Substitutions in a minibinder against a UPF0122 protein

The target was the UPF0122 protein EMELA_v1c02860 from Entomoplasmatales, or possibly one domain of it.

Target sequence: MSKITLEKTLELSSLFYLYKNLLTQKQVEYFELYFEEDLSFQEIADQLEISKAAAHDAINKIIKLLNHLEEKLGLNKHKAQITKVVESHADSKNEEVLELIEQLKEVI

Starting binder sequence: MRFLKRNARALFRVILRAVRRLERIERRYARSGNPEKARIVREIIDILEDFADKIAELLDELDEEEEEAQ

Predicted complex (target, then binder):
């Protein structure tokens, strides 16, 4: 894996939070160790008692899965569209609709 | 794959249920003389229906992959 920039890391973290509910608990753990706790592949390997190659492979598969999900589902795009609609009509608030949107964000 | 498919199916059902609730809210606004709010709700419904279509396409893809693996 070549150098990951701060911008790339932030982009992947954003996708992770969007799609977290579609990931297994193991996949969530791997992602959090690498991207949030900043463990190296060797440190992950040591902590989880797996090979460094297995840690590297698992992380790469999760990254590919997150990118694939955004390509197929476009959840980031759909959430941005909903946000834009709400902001465009801010003076027309409806608490019931806003509450439903907040509930949907938590499920997604 | 089974985990992803199961959770995507659950999400699909949640989205469709939300659309049905929003359609009820839309009709309530239209009947109470608030067509501007009804239009806002319809815009959100349209976005959610497009998302549901994408989930359905993913589920079809996952079904096809399972059939080819058998």
């Amino acid at each position: 894996m070549s150098k990951i920039t701060l911008e790339k890391t932030l982009e992947l973290s954003s996708l992770f939070y969007l799609y977290k509910n579609l990931l297994t608990q193991k996949q969530v753990e791997y992602f959090e160790l690498y991207f949030e706790e900043d463990l190296s592949f060797q440190e992950i390997a040591d902590q989880l008692e797996i090979s460094k190659a297995a840690a590297h492979d698992a992380i790469n598969k999760i990254i590919k899965l997150l990118n694939h999900l955004e390509e197929k589902l476009g959840l980031n795009k759909h959430k941005a569209q909903i946000t834009k609609v709400v902001e465009s009509h801010a003076d027309s608030k409806n608490e019931e609709v806003l509450e439903l949107i907040e509930q949907l964000k938590e499920v997604i | 794959m089974r985990f992803l498919k199961r959770n995507a199916r659950a999400l699909f059902r949640v989205i469709l249920r939300a659309v049905r609730r929003l359609e009820r809210i839309e009709r309530r606004y239209a009947r109470s003389g608030n067509p501007e709010k009804a239009r806002i709700v319809r815009e959100i419904i349209d976005i959610l229906e497009d998302f549901a279509d994408k989930i359905a396409e993913l589920l079809d893809e996952l079904d096809e992959e399972e059939e080819e693996a058998q």

Nothing was measured in a laboratory: all structures were computed, and each effect was judged from the predicted interface.

The first design changed the binder's Phe3 to Leu and Leu48 to Phe. Phe3, in helix 1, had rested on target Leu23 and Thr24, and Leu48, in helix 2, on target Leu104. As a result of the pair, predicted affinity decreased, and the starting sequence remained the working design. No reliable pose emerged, so the cause could not be traced.

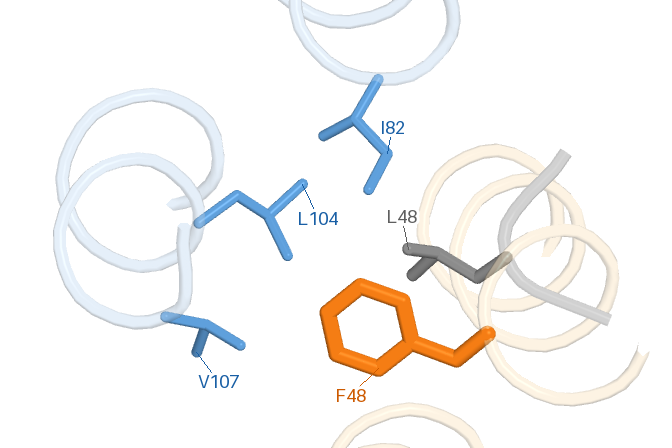
Leu48 to Phe near target Ile82, Leu104 and Val107, with the old side chain gray, the new one orange and target residues blue. Throughout, dashed lines are the polar contacts of just the one model drawn; a bond that most other predictions lack is treated as absent in the text.

Next came Arg28 to Lys in helix 1 and Glu61 to Tyr in helix 2. The old residues had formed salt bridges with target Glu96 and Lys72, respectively. This variant was predicted to bind less strongly than the working design and was dropped. Its placement was uncertain, but lysine has a shorter reach than arginine and tyrosine lacks glutamate's charge, so either bridge may have suffered.

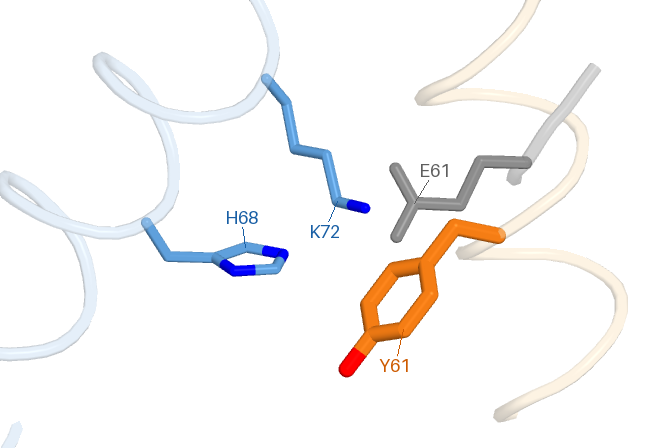
Glu61 to Tyr, with target His68 and Lys72.

Asn7 to Gln and Ala18 to Leu both lay in helix 1. Asn7 had hydrogen-bonded to the backbone of target Asn21, and Ala18 had touched target Leu104. Predicted affinity improved, and this became the working design. Gln7 kept the hydrogen bond and also packed against target Leu22, Leu18 stayed on Leu104, and binder Glu61 gained a hydrogen bond to target His68. Either longer side chain may have filled spare room.

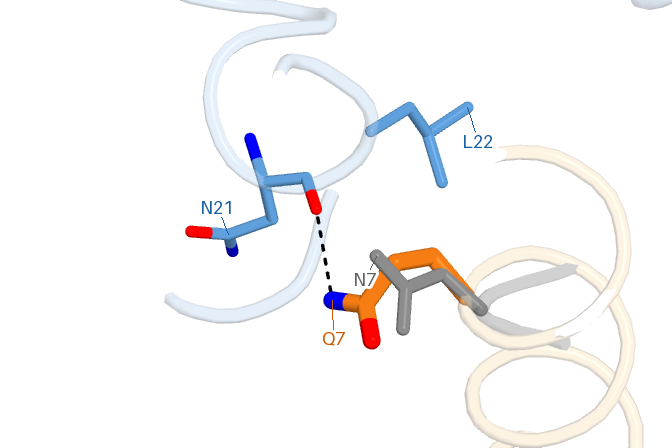
Asn7 to Gln, with target Asn21 and Leu22.

Phe3 to Leu was then paired with Phe51 to Tyr. Phe3 had covered target Leu22, Leu23 and Thr24, while Phe51, in helix 2, had lain against target Leu73, Leu75 and His78. Computed affinity roughly held, and the working design stayed. The binder shifted: Leu3 retained only Leu22, and Gln7 lost its hydrogen bond. Tyr51 hydrogen-bonded to the backbone of Leu73 and Leu75 and packed on target Gly74 and His78, so gains and losses may have cancelled.

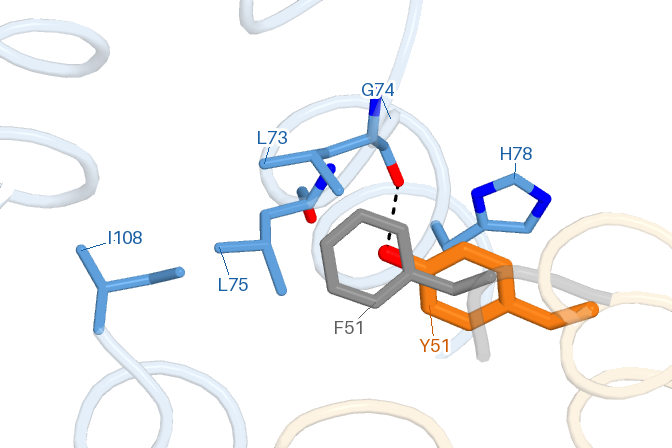
Phe51 to Tyr, with target Leu73, Gly74, Leu75, His78 and Ile108.

Another design combined Phe51 to Lys with Lys54 to Ile, a turn further along helix 2. Both old residues had touched target Leu73, and Phe51 also Leu75 and His78. The variant was expected to bind far less strongly and was discarded. It had no dependable pose. Burying a charge among leucines is usually costly, although the change at 54 may also have mattered.

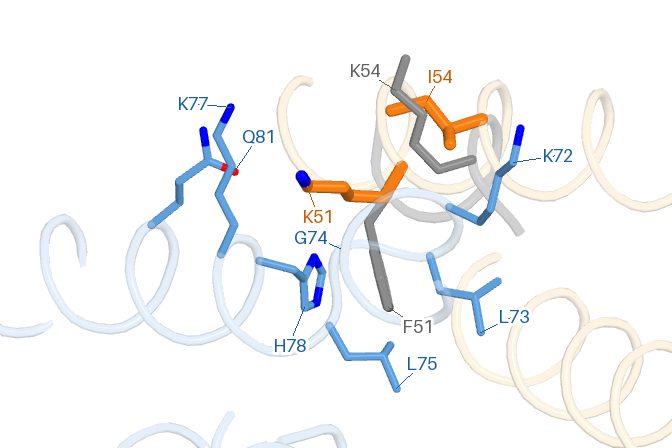
Phe51 to Lys and Lys54 to Ile, with target residues including Leu73, Leu75 and His78.

Lys37 to Asp and Glu43 to Gln also fell in helix 2. Lys37 had made no lasting target contact, and Glu43 had leaned on target Val85. Modelled affinity improved, and both substitutions were carried forward. Asp37 just grazed target Ser92, and Gln43 remained on Val85. A neutral amide might suit that nonpolar neighbor better than a charge, but the contacts did not explain the gain.

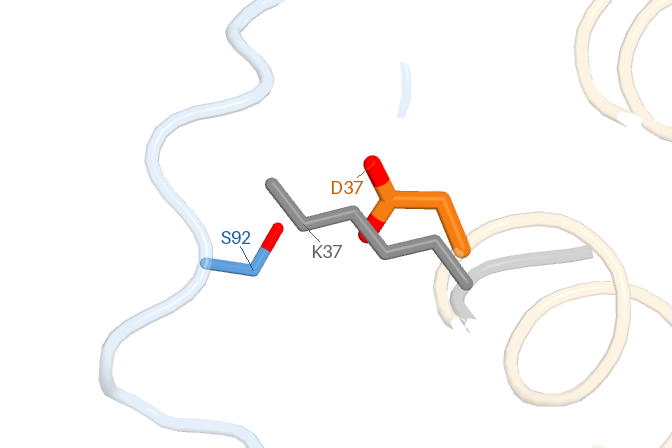
Lys37 to Asp, with target Ser92.

Arg28 to Asp and Lys54 to Glu reversed the charges of residues that had paired with target Glu96 and packed on target Leu73, respectively. Predicted affinity fell sharply as a result, and neither was kept. Asp28 had no stable partner, as would be expected of a short acid facing a glutamate. Glu54 hydrogen-bonded to target His78, while binder Asp50 lost its own bond to that histidine. Packing by binder Leu4 and Ile44 was also lost.

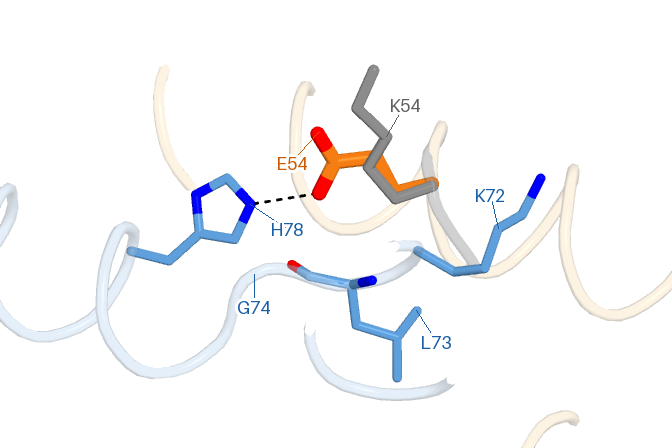
Lys54 to Glu, with target Lys72, Leu73, Gly74 and His78.

Val14 to Met, in helix 1, came with Phe51 to Val. Val14 had sat on target Val107, and Phe51 on target Leu73, Leu75 and His78. Binding was predicted to be weaker than for the working design, which was retained. Met14 found no consistent contact, and Val51 reached Leu75 and His78 but not Leu73. Methionine may have fitted poorly at 14, or valine may have been too short at 51.

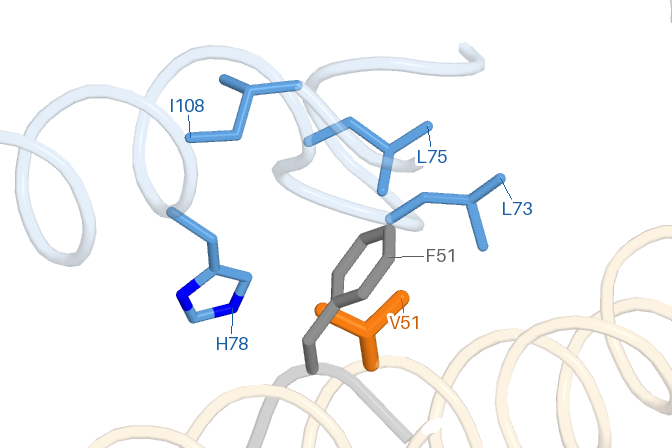
Phe51 to Val, with target Leu73, Leu75, His78 and Ile108.

The next design joined Phe3 to Leu with Asp37 to Glu. Phe3 had spanned target Leu22 through Thr24, and Asp37 had brushed target Ser92. Predicted affinity was greatly reduced, and the pair was set aside. Leu3 only skimmed Leu22. Glu37 lay against target Glu96, Val97 and Leu100, putting like charges close together, and binder Val14, Leu18 and Arg21 lost contacts. Since Leu3 had been tolerated alongside Tyr51, repulsion was a plausible contributor, though not an isolated one.

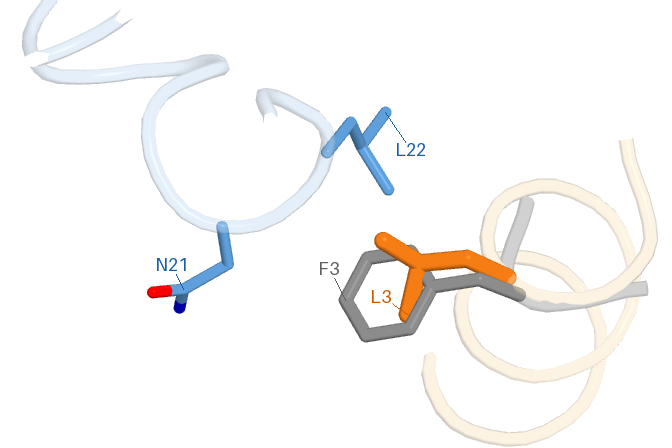
Phe3 to Leu, with the old binder laid onto the new pose and target Asn21 and Leu22 drawn.

Ile40 to Met and Phe51 to Met followed, both in helix 2. Ile40 had touched target His89, and Phe51 target Leu73, Leu75 and His78. With these substitutions, computed affinity increased, giving a new working design. Met40 kept His89 and extended to target Val97. Met51 held Leu75 and His78 without Leu73, and the bond from binder Glu61 to target His68 disappeared. Flexible nonpolar chains may have settled better at either site. Val51 had touched the same residues, so the partners at 51 alone did not account for the result.

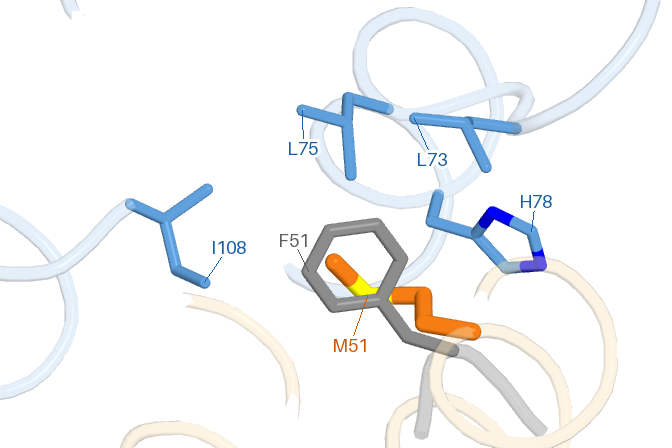
Phe51 to Met, with target Leu73, Leu75, His78 and Ile108.

Leu11 to Val, in helix 1, was combined with Leu48 to Ile. Leu11 had been in marginal contact with target Leu75, and Leu48 now rested on target Ile82. The variant was modelled as binding less strongly and was not adopted. Val11 lightly touched target Leu22, Val107 and Ile108, while Ile48 packed on Ile82 and target Leu104. Packing also grew elsewhere, so contacts did not explain the decline. Both new residues branch near the backbone, which helices tend to disfavor.

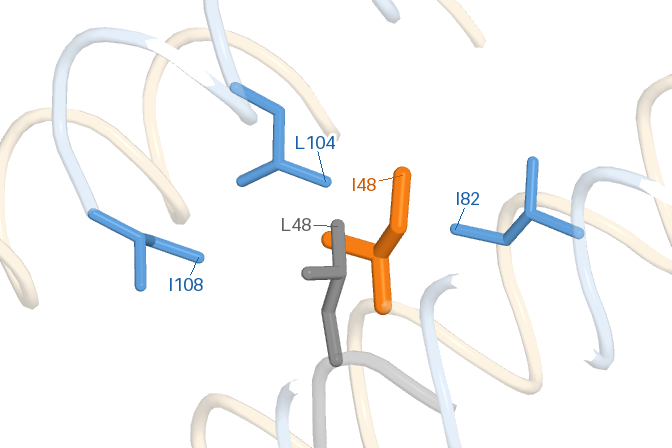
Leu48 to Ile, with target Ile82, Leu104 and Ile108.

Ile44 to Trp, in helix 2, was tried with Glu61 to Tyr. Ile44 had packed against target Val85 and Leu104, and Glu61 had paired with target Lys72. Expected affinity dropped steeply, leaving the working design in place. No trustworthy pose was found. The bulky indole may have crowded the interface, and tyrosine could not preserve the salt bridge.

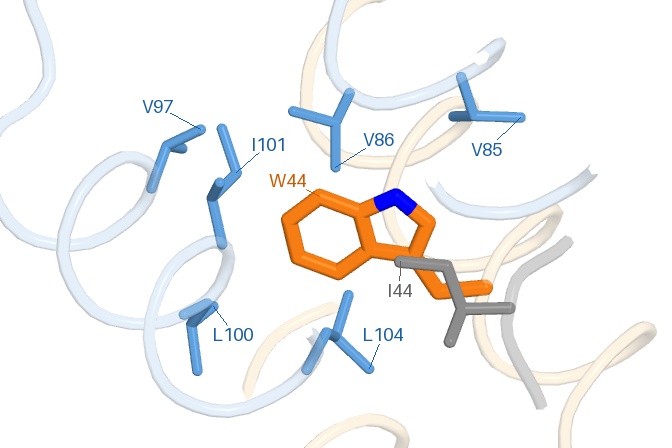
Ile44 to Trp, with target residues including Val85, Val97, Leu100 and Leu104.

Glu36 to His and Lys54 to Pro altered helix 2, where Glu36 had grazed target His89 and Lys54 had lain on target Leu73. Predicted affinity decreased as a result, and both were dropped. His36 packed on His89 and Pro54 still met Leu73, but binder Asp50 lost its bond to target His78, and binder Ile55 left Leu73. Proline cannot donate a backbone hydrogen bond and may have distorted the helix.

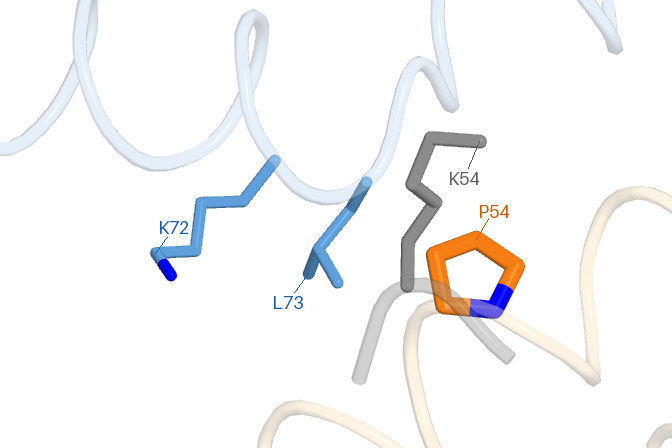
Lys54 to Pro, with target Lys72 and Leu73.

Phe3 to Asn and Glu61 to Ala replaced the ring on target Leu22, Leu23 and Thr24 and the charged partner of target Lys72. This variant was predicted to bind much less strongly and was rejected. Asn3 made only glancing contact with target Asn21 and Leu23, and Ala61 made none that persisted. Lost nonpolar packing, the missing salt bridge or both were probably responsible.

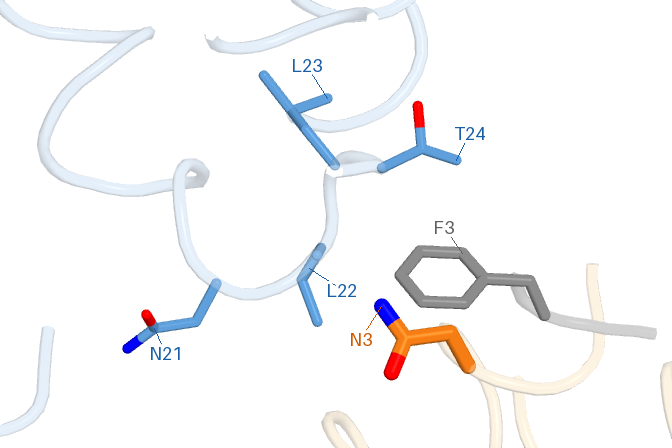
Phe3 to Asn, with target Asn21, Leu22, Leu23 and Thr24.

In helix 1, the binder's Leu22 was changed to Gly and Ala30 to Arg. Leu22 had packed on target Leu100, while Ala30 had no regular target contact. Predicted affinity improved, and this became the working design. Gly22 scarcely touched Leu100, and Arg30 gained no partner. However, binder Leu18 now reached target Leu100 and Gln103, and binder Leu11 reached target Val107. Removing bulk may have let the helix settle closer, though an indirect effect of Arg30 could not be excluded.

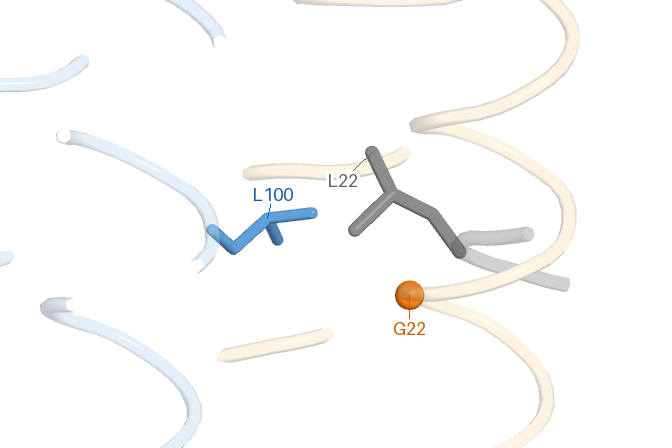
Binder Leu22 to Gly, with target Leu100.

Ile44 to Trp was next paired with Asp50 to Ser. Ile44 had rested on target Val85, and Asp50 had hydrogen-bonded to target His78. As a result, modelled affinity decreased greatly, and neither was retained. The binder could not be placed reliably. Both Trp44 designs had behaved this way, suggesting too little room for the ring, although each carried a second substitution.

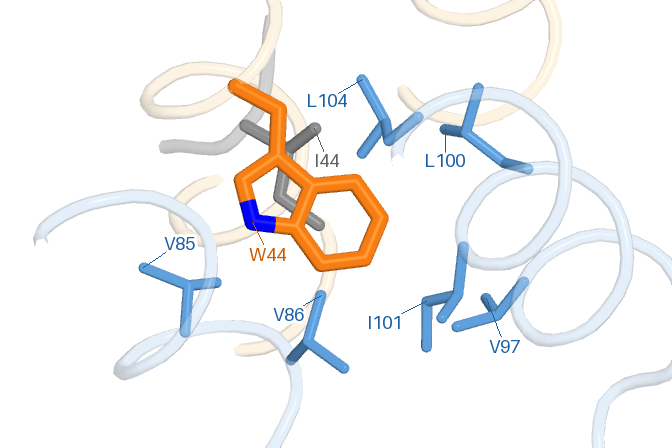
Ile44 to Trp, with target Val85, Val86, Val97, Leu100, Ile101 and Leu104.

Ser32 to Ala, in helix 1, and Leu59 to Ile, in helix 2, changed residues with no sustained target contact. The variant was predicted to bind about as strongly as the working design, which was kept. Neither new residue engaged the target, which probably explained the small effect, though binder Asp50 added packing against target His78.

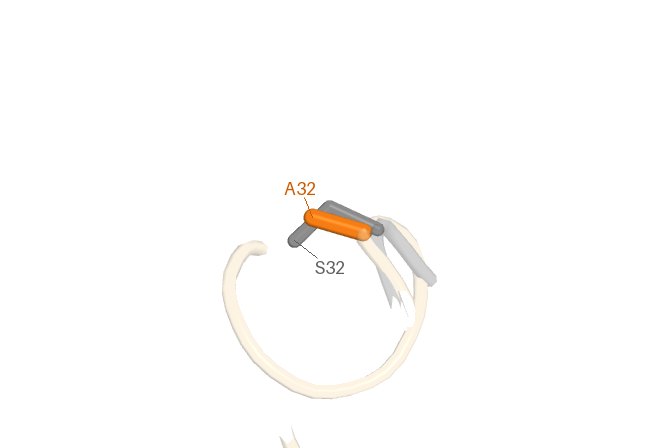
Ser32 to Ala, with no target residue near enough to be drawn.

The best design overall thus carried Asn7 to Gln, Ala18 to Leu, Leu22 to Gly, Ala30 to Arg, Lys37 to Asp, Ile40 to Met, Glu43 to Gln and Phe51 to Met. Its interface was modelled with confidence, and its predicted binding was far stronger than that of the start.

Final binder sequence: MRFLKRQARALFRVILRLVRRGERIERRYRRSGNPEDARMVRQIIDILEDMADKIAELLDELDEEEEEAQ

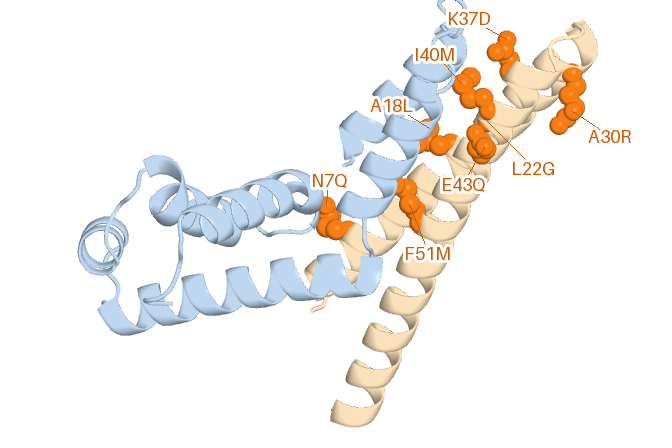
The final complex, with the target pale blue, the binder pale orange and the side chains that differ from the start as orange spheres.

The predictions favored a nonpolar core of moderately sized side chains, with the caution that substitutions were always tested in pairs. On binder helix 1, this meant Leu11 and Val14 on target Val107, and Leu18 on target Leu100, Gln103 and Leu104, with little bulk needed at binder position 22. On helix 2, it meant Met40 by target His89 and Val97, Gln43 and Ile44 on target Val85, Ile47 on target Ile82, Leu48 on target Leu104, and Met51 against target Leu75, His78 and Leu104. Binder Lys54, Ile55 and Leu58 covered target Leu73, while the ring of Phe3 lay on target Leu22 through Thr24.

Around that core, the predictions favored matched polar partners: binder Gln7 with the backbone of target Asn21, binder Arg21 and Arg28 with target Glu99 and Glu96, binder Asp50 with target His78, and binder Glu61 with target Lys72. They disfavored designs that placed an acid close to target Glu96, removed the charge at binder position 61, or gave the binder tryptophan at 44, lysine at 51, proline at 54 or a small polar residue at 3.